Designing a minibinder for an SseB N-terminal domain protein

The target, an SseB protein N-terminal domain-containing protein from Thermodesulfobacteriota: MTELDKALELFVEDDKNQAPYYDLVLNSDFYIPVHAEEGAKGEQEITAKDSIVPLVLSAEDEDYLMLFETKERLLAWADESVCYVIVSGDAIAQMTPPKLNWALNVGTKFQKQFVPDEIAWLQEIIQKVAELTPEGGDEEIDEDADLCSEGLGES

The starting binder, 91 residues long: NNSWNSSGVSRRAMEQLKELIKLTKEADKILKELEKEIEKVEKELEEAKKKDPEEAEKLEEKLKELRRKRAYYFARFPGELFKEYHEKVYN

Co-folded model of the target and the binder:
């Protein structure tokens, strides 16, 4: 049982526990099946950034990205060898286009569908956090000014 | 092309996904009914707090039970109600 599984169990008992669950979703890593490149062999973690094509399944006129917390869960679902990448939840959310669902841990007691509105909300949280931590404007200006005006501290 | 949709997965793996989708749609119906009942009880509680403390206590207990049921279905299968429900709980 993972920490995310434990958080889900608390969430189902009391919806006031939802924030820890979604925080763990954004901060955990997931195994995502991908299309194998020609010549790829067996079970393989794809670590190169180039040419990664996630497996997207269509069912009932909607599209689903498969996510698994562990390699064992992915392999049990796939029932065959499979290529995959490991990606953090916040990166998955940021790369998820509109109208794509997630299907997490399919085939286990901890399975959960994430609907597009839910994923959009996760994207909003990530954006709000990014806005509260400005990146740019305070690095080079202070360094140049301070270096030029800074004495050597000799008095 | 159907070969792309099934080329990377077995029929059993696809059926497992379809079962999750079915559970999520069934839970949507339950959540919609629970939300309506919760809203009704919340209004009744607001009135009872002004006039009838015993009825207010009964309604608070009923509301607690309904919210526990909603939490179970929402956490597993939020469906169409996710945005509305989530905003209520956070604020």
């Amino acid at each position: 049982m993972t920490e995310l599984d434990k958080a889900l169990e608390l969430f189902v008992e009391d919806d006031k526990n939802q924030a820890p669950y979604y925080d763990l979703v954004l901060n955990s890593d997931f195994y995502i099946p991908v299309h194998a490149e020609e010549g790829a062999k067996g079970e393989q973690e794809i670590t190169a950034k180039d040419s990664i094509v996630p497996l997207v399944l269509s069912a009932e006129d909607e599209d689903y990205l498969m996510l698994f917390e562990t390699k064992e869960r992915l392999l049990a679902w796939a029932d065959e060898s499979v290529c995959y990448v490991i990606v953090s939840g916040d990166a998955i959310a940021q790369m998820t286009p509109p109208k794509l669902n997630w299907a997490l841990n399919v085939g286990t007691k901890f399975q959960k569908q994430f609907v597009p509105d839910e994923i959009a909300w996760l994207q909003e949280i990530i954006q709000k956090v990014a806005e509260l931590t400005p990146e740019g404007g305070d690095e080079e200006i202070d360094e140049d000014a301070d270096l030029c005006s800074e004495g050597l501290g000799e008095s | 092309n159907n070969s792309w949709n099934s080329s990377g997965v077995s029929r059993r793996a696809m059926e497992q996904l379809k079962e999750l989708i079915k559970l999520t749609k069934e839970a949507d119906k339950i959540l919609k009914e629970l939300e309506k009942e919760i809203e009704k009880v919340e209004k009744e509680l607001e009135e009872a707090k002004k006039k009838d403390p015993e009825e207010a206590e009964k309604l608070e207990e009923k509301l607690k039970e309904l919210r526990r049921k909603r939490a179970y279905y929402f956490a597993r299968f939020p469906g169409e109600l996710f945005k509305e429900y989530h905003e209520k709980v956070y604020n």

The binder's first helix lies across target L57, Y64, M66 and W77. Its second meets target F11 and V12, and its third reaches target D15, Q18 and W121. Every structure and outcome here is a model's prediction, untested by experiment. All changes are to the binder, and each design is made from the running best.

Problem 1. Is it correct to say that A71S with H86Q is predicted to outperform the starting binder? Solution. Correct; it becomes the running best. In the second helix, S71 keeps alanine's packing against target D14 and D15, and its hydroxyl allows a hydrogen bond to the D15 backbone. In the third, Q86 still bonds to target Q18 and touches W121, but loses histidine's bond to that ring. The serine plausibly supplies the gain, though neither change is tested alone.

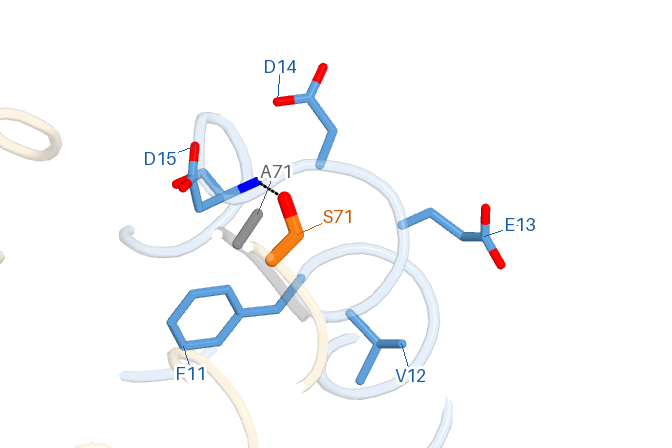
A71S beside target V12, D14 and D15, with the old side chain gray, the new one orange and target residues blue. Only one of the repeated predictions is pictured each time, with dashes for its possible hydrogen bonds; the description keeps to bonds found in a majority of the models.

Problem 2. True or false: W4→R, K25→R and F74→N together are predicted to favor binding. Solution. False; they are expected to disfavor it. R25 extends lysine's salt bridge with target E60 to E62 as well, while R4 loses a marginal contact. But the small, polar N74 only grazes target F11, where phenylalanine packs, and losing that aromatic pairing may outweigh the added salt bridge.

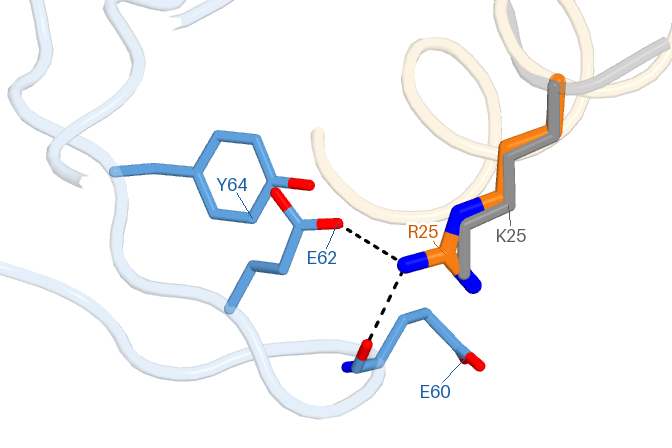
K25→R near target E60, E62 and Y64.

Problem 3. Is the design with R76→L and Q86→A predicted to bind worse than the running best? Solution. Yes, worse. At the end of the second helix, leucine preserves packing on target L8 and V12 but cannot replace arginine's hydrogen bonds to the backbone of target K109 and Q111. A86 likewise keeps target W121 and loses the bond to Q18. Packing alone appears insufficient at one or both positions.

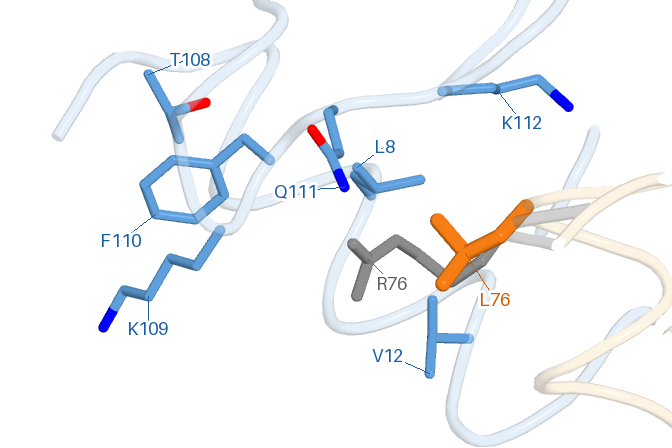
R76→L among target L8, V12, K109 and Q111.

Problem 4. The budget covers only predicted improvements in binding. Does R12→H with Q16→D and F82→Y qualify? Solution. It doesn't; predicted binding goes down. In the first helix, the shorter H12 loses the salt bridge to target D79, and D16 barely reaches target W77, on which glutamine rests. Y82 adds contact with target V115, apparently too little to compensate.

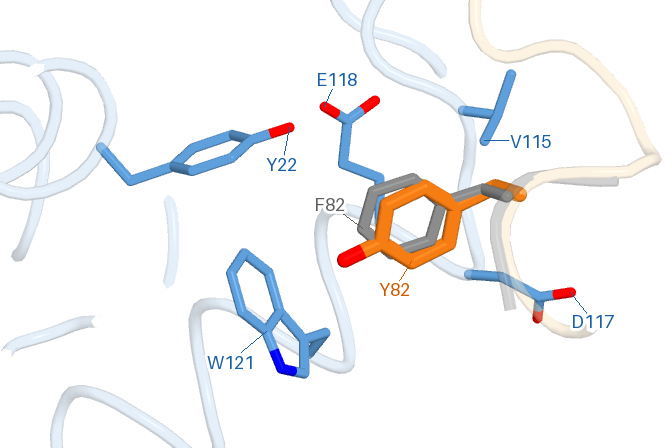
F82→Y beside target V115, D117, E118 and W121.

Problem 5. Is it correct to expect R68→Y, R76→E and Y90→A together to outperform the running best? Solution. Incorrect; the design underperforms in the prediction. Y68 gives up the salt bridge to target E13. E76 cannot donate arginine's hydrogen bonds to the target backbone, and keeps only its packing on V12. A90 no longer reaches target Q18 or W121. Any of these losses could matter.

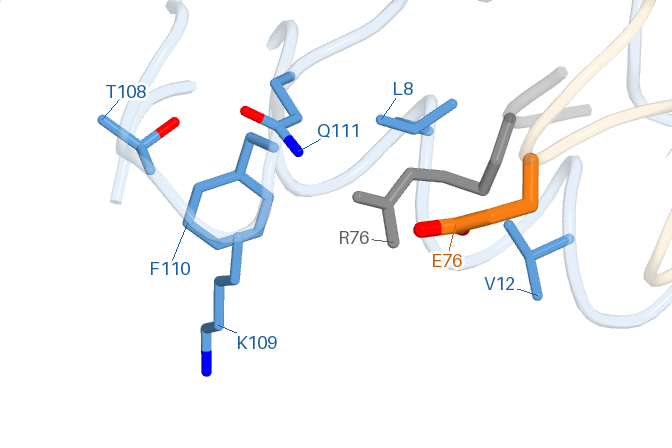
R76→E near target L8, V12, K109 and Q111.

Problem 6. True or false: S6→A, I21→D and F77→Y together are predicted to favor binding. Solution. True, and all three carry forward. Where isoleucine only packs on target Y64, D21 also hydrogen-bonds to it and touches A59. In the loop after the second helix, Y77 bonds to target Q111, whereas phenylalanine has no lasting contact. Position 6 stays off the interface. Binder R76 gains a backbone bond to target Q113, and binder P78 and F82 meet target V115. The new polar pairings probably help, despite the loss of binder K25's salt bridge.

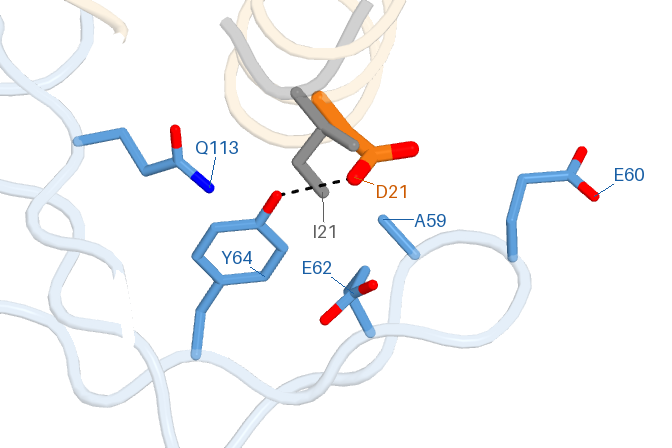
I21→D beside target A59, E60 and Y64.

Problem 7. Is the design with S3→N, A13→G and Y90→F predicted to bind worse than the running best? Solution. No, they're comparable, and the running best stays. Position 3 remains free of the target. G13 loses alanine's packing on target W77 but keeps the backbone hydrogen bond, and F90 packs on target Q18 and W121 as tyrosine does. The methyl and hydroxyl groups seem dispensable here.

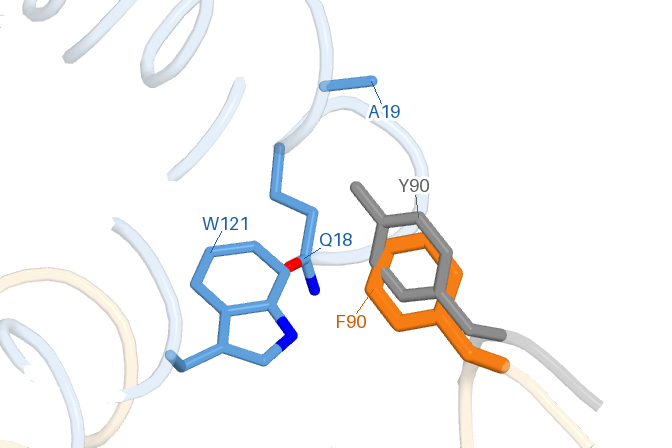
Y90→F beside target Q18, A19 and W121.

Problem 8. With room only for predicted gains, does S10→G with L17→P qualify? Solution. It doesn't; computed binding falls. Position 10 is marginal with either residue, and P17 touches the same target L57, Y64 and M66 as leucine. Proline, however, lacks the amide hydrogen that a helix needs and may distort this one. Nearby, binder V9 leaves target L57 and binder L20 leaves target Q111, though other contacts form.

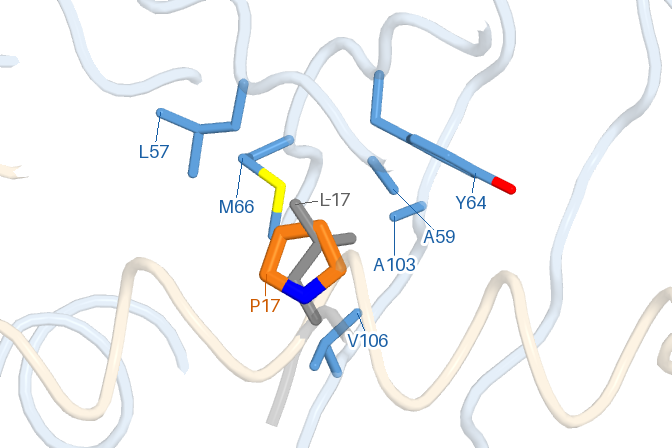
L17→P against target L57, Y64 and M66.

Problem 9. Is it correct that Q16→K, P78→Q and F82→Y together are predicted to beat the running best? Solution. Incorrect; they fall short. K16 only brushes target W77. Q78 trades proline's packing on target V115 for a backbone bond to Q113, and Y82 loses target W121. Binder Y85 also lets go of target D15. The loosened hold of the third helix may explain part of the decline.

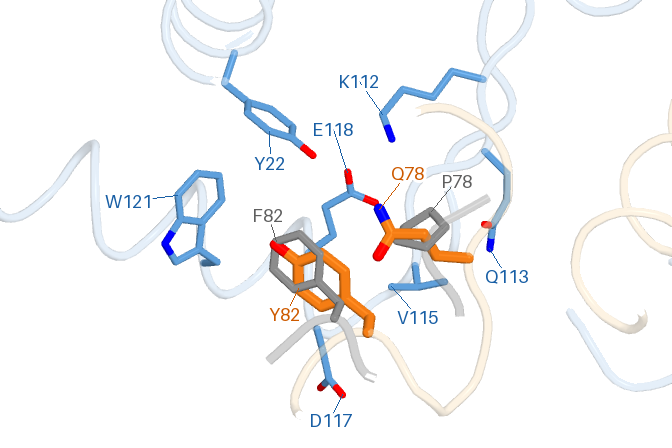
F82→Y and P78→Q near target Q113, V115, E118 and W121.

Problem 10. True or false: N5→Y, Q16→R and P78→S together are expected to favor binding. Solution. False; the prediction is weaker binding. Y5 comes just within reach of target H35, and S78 exchanges packing on target V115 for a hydrogen bond to E118. R16, like aspartate and lysine before it, fails to settle on target W77. Glutamine seems to fit that ring better, although it is never replaced alone.

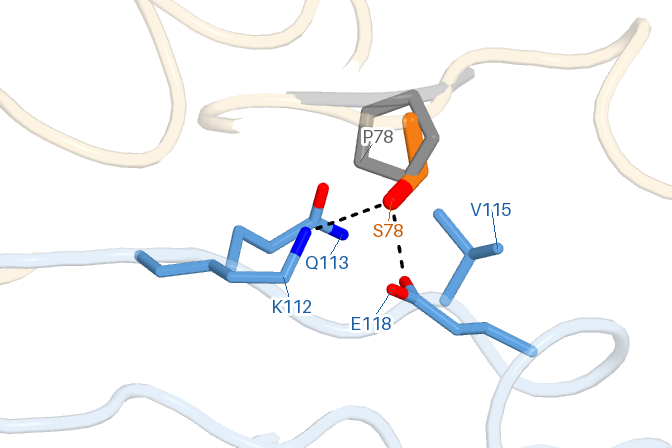
P78→S near target V115 and E118.

Problem 11. Is the design with S10→A and L20→H predicted to bind worse than the running best? Solution. Yes, far worse. A10 loses only faint contacts. H20 hydrogen-bonds to target Q113 but abandons leucine's packing on Y64 and Q111, and binder D21 ends up close to the like-charged target E60. A polar ring probably suits this spot poorly, and repulsion may add to the cost.

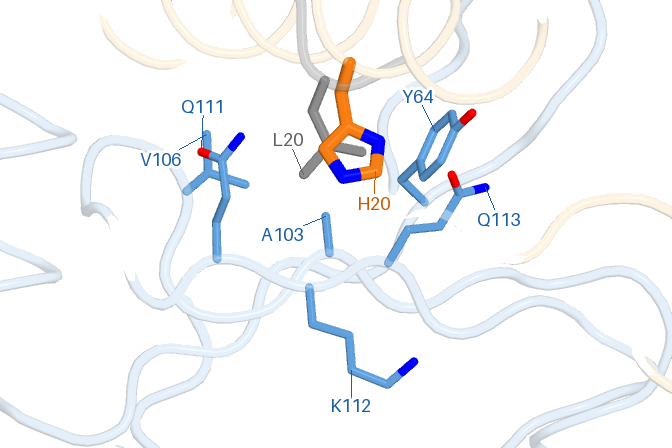
L20→H among target Y64, Q111 and Q113.

Problem 12. Only predicted improvements get funded. Does R12→A with A13→K and L23→M qualify? Solution. It doesn't; expected binding drops. A12 loses the salt bridge to target D79 and the bonds to the backbone of target A76 and W77. K13 gains a salt bridge to target E80 and a bond to A78, but loses its backbone bond to W77. Position 23 stays peripheral. The lysine apparently cannot make up for the arginine.

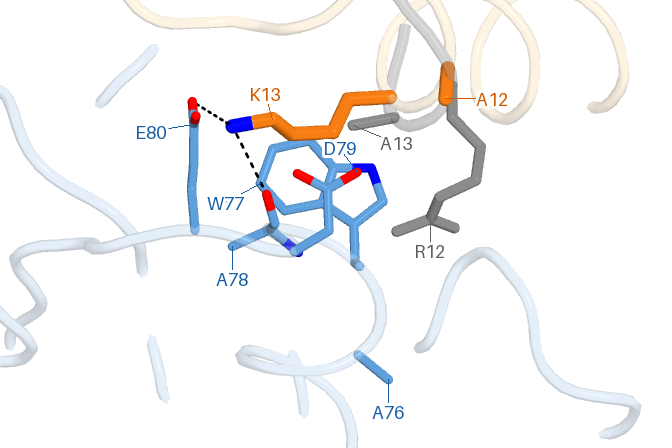
A13→K and R12→A beside target W77, A78, D79 and E80.

Problem 13. Is it correct to expect T24→R, A75→M and Y77→W together to outperform the running best? Solution. Incorrect; the prediction is far worse, and the binder cannot be placed reliably. In the running best, T24 rests on target Q113, A75 sits against target F11 and V12, and Y77 bonds to target Q111. Every replacement is larger, so crowding is plausible, but the new contacts are unknown.

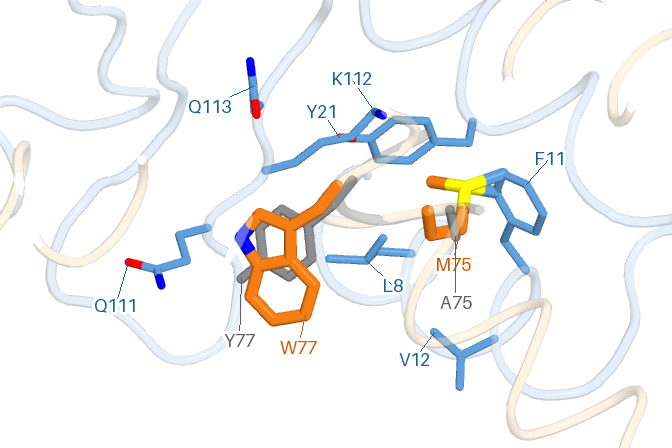
A75→M and Y77→W near target F11, V12 and Q111.

Problem 14. True or false: W4→Y, E61→K and V89→Y together are predicted to favor binding. Solution. True; this design becomes the running best. Positions 4 and 61 have no lasting target contact before or after, and Y89 loses valine's slight touch on target Q18. These contacts do not explain the gain. Lysine might suit the acidic target at long range, but that is conjecture.

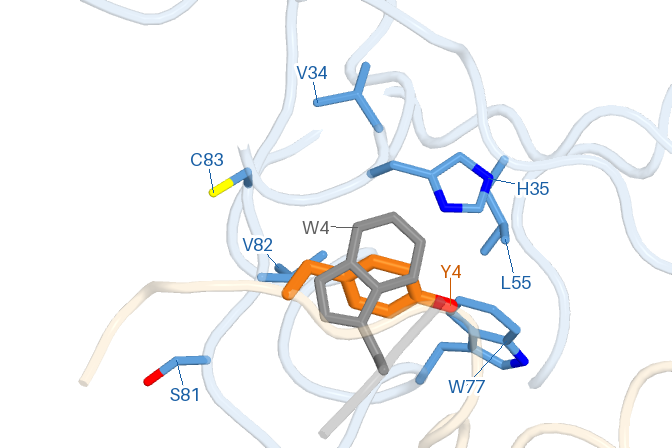
W4→Y near target H35, L55 and W77, with the old binder laid onto the new pose.

Problem 15. Is the design with S3→G, A75→M and P78→Y predicted to bind worse than the running best? Solution. Yes, far worse, with no trustworthy placement on the target. S3 has no steady contact to lose, but bulkier residues replace A75, against target F11 and V12, and P78, against target V115. Both designs carrying M75 fare this way, which suggests a tight space there without isolating the cause.

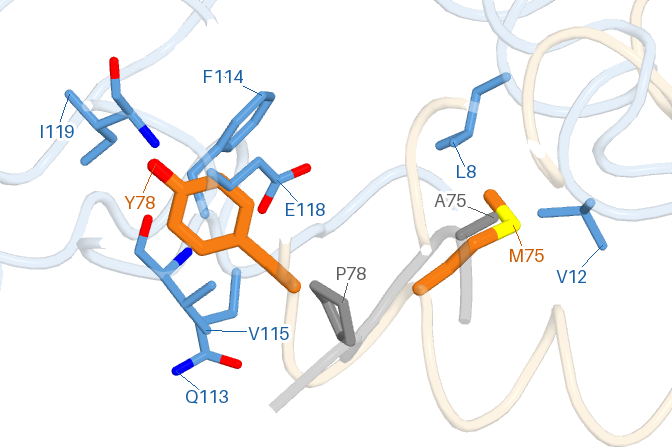
P78→Y and A75→M near target L8, V12 and V115, with the variant laid onto the earlier design's pose.

Problem 16. If the budget demands a predicted gain, does Y4→W with D21→I and R76→Q qualify? Solution. It doesn't; computed binding falls sharply. W4 picks up target H35, but I21 loses the hydrogen bond to target Y64. Q76 keeps target V12 while losing the bonds to K109, Q111 and Q113, and binder Y77 releases target Q111. Since earlier running bests carry W4 and I21, losing the arginine is the likeliest main cause.

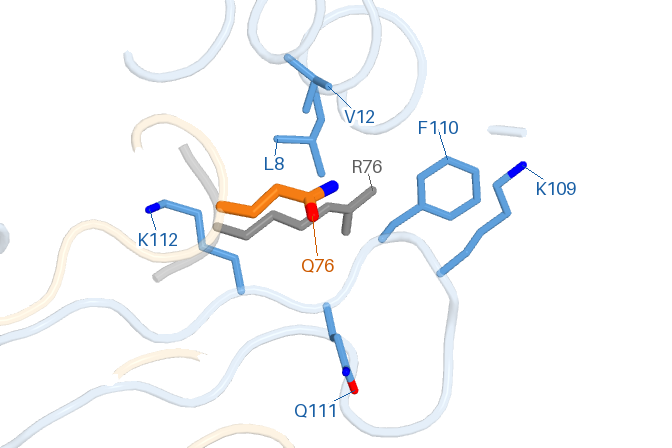
R76→Q near target V12, K109 and Q111.

Problem 17. Is it correct that Y4→F, R68→Y and Y85→K together are predicted to outperform the running best? Solution. Incorrect; they underperform. Position 4 stays clear of the target. Y68 swaps the salt bridge to target E13 for packing on V12 and E13, and binder Y72 loses its backbone bond to target V12. K85, despite its opposite charge, fails to engage target D15, which tyrosine both touches and hydrogen-bonds. These lost polar links probably contribute.

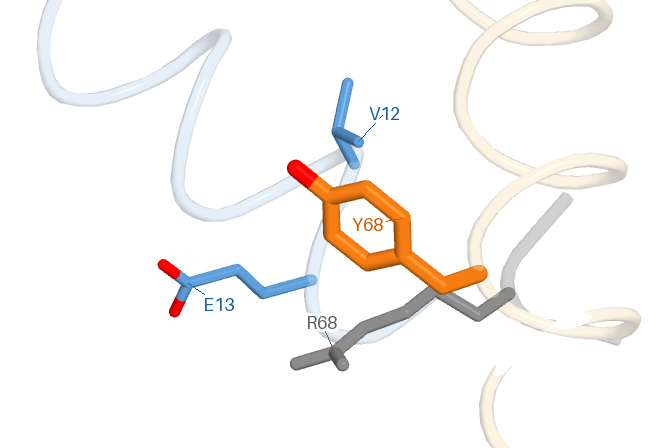
R68→Y beside target V12 and E13.

Problem 18. True or false: N1→Q, Y4→W and Y85→W together are expected to favor binding. Solution. False; they are predicted to weaken it. Positions 1 and 4 make no steady contact either way. W85 is aromatic but lacks tyrosine's hydroxyl, and only skims target D15. As with lysine, losing that hydrogen bond and packing is the simplest explanation.

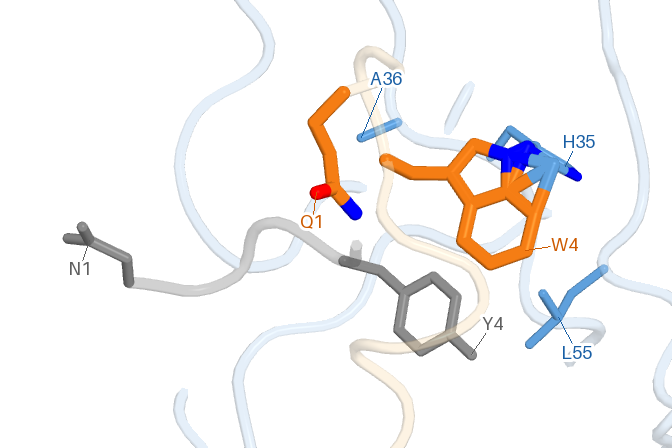
Y4→W and N1→Q with target H35, A36 and L55, the old binder laid onto the new pose.

The best design overall comes from Problem 14 and carries W4→Y, S6→A, I21→D, E61→K, A71→S, F77→Y, H86→Q and V89→Y. It is predicted to bind far better than the starting binder, with a confidently modelled interface.

Its sequence: NNSYNASGVSRRAMEQLKELDKLTKEADKILKELEKEIEKVEKELEEAKKKDPEEAEKLEKKLKELRRKRSYYFARYPGELFKEYQEKYYN

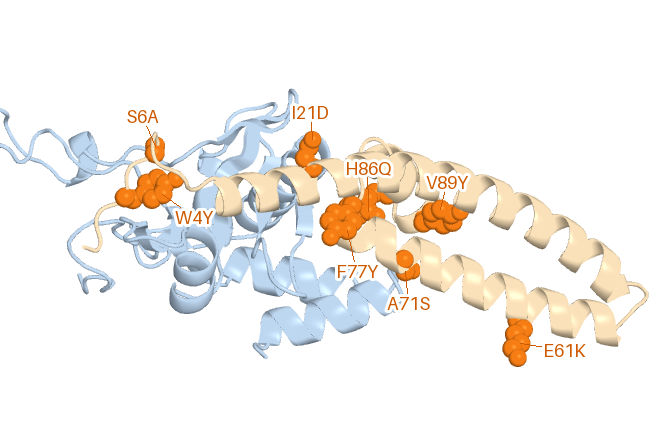
The whole final complex, with the target pale blue, the binder pale orange and side chains that differ from the start as orange spheres.

What does this target want? Since changes always come in groups, each preference is an inference. In the binder's first helix, the predictions favor leucines at 17 and 20 over the patch around target Y64, with aspartate at 21 bonding to that tyrosine. They also favor arginine at 12 for target D79 and glutamine at 16 against target W77.

In the second helix, they favor arginine at 68 for target E13, serine at 71 for the target D15 backbone, and phenylalanine at 74 and a small residue at 75 against target F11. Arginine at 76 supplies hydrogen bonds to the target backbone, followed by tyrosine at 77 for target Q111 and proline at 78 for target V115. In the third helix, they favor phenylalanine at 82 against target W121, tyrosine at 85 for target D15, and glutamine at 86 and an aromatic ring at 90 for target Q18.

The predictions argue against proline at 17, histidine at 20, extra bulk at 75 and replacing the arginines at 12, 68 or 76. A new hydrogen bond or salt bridge looks most useful when the existing packing survives alongside it.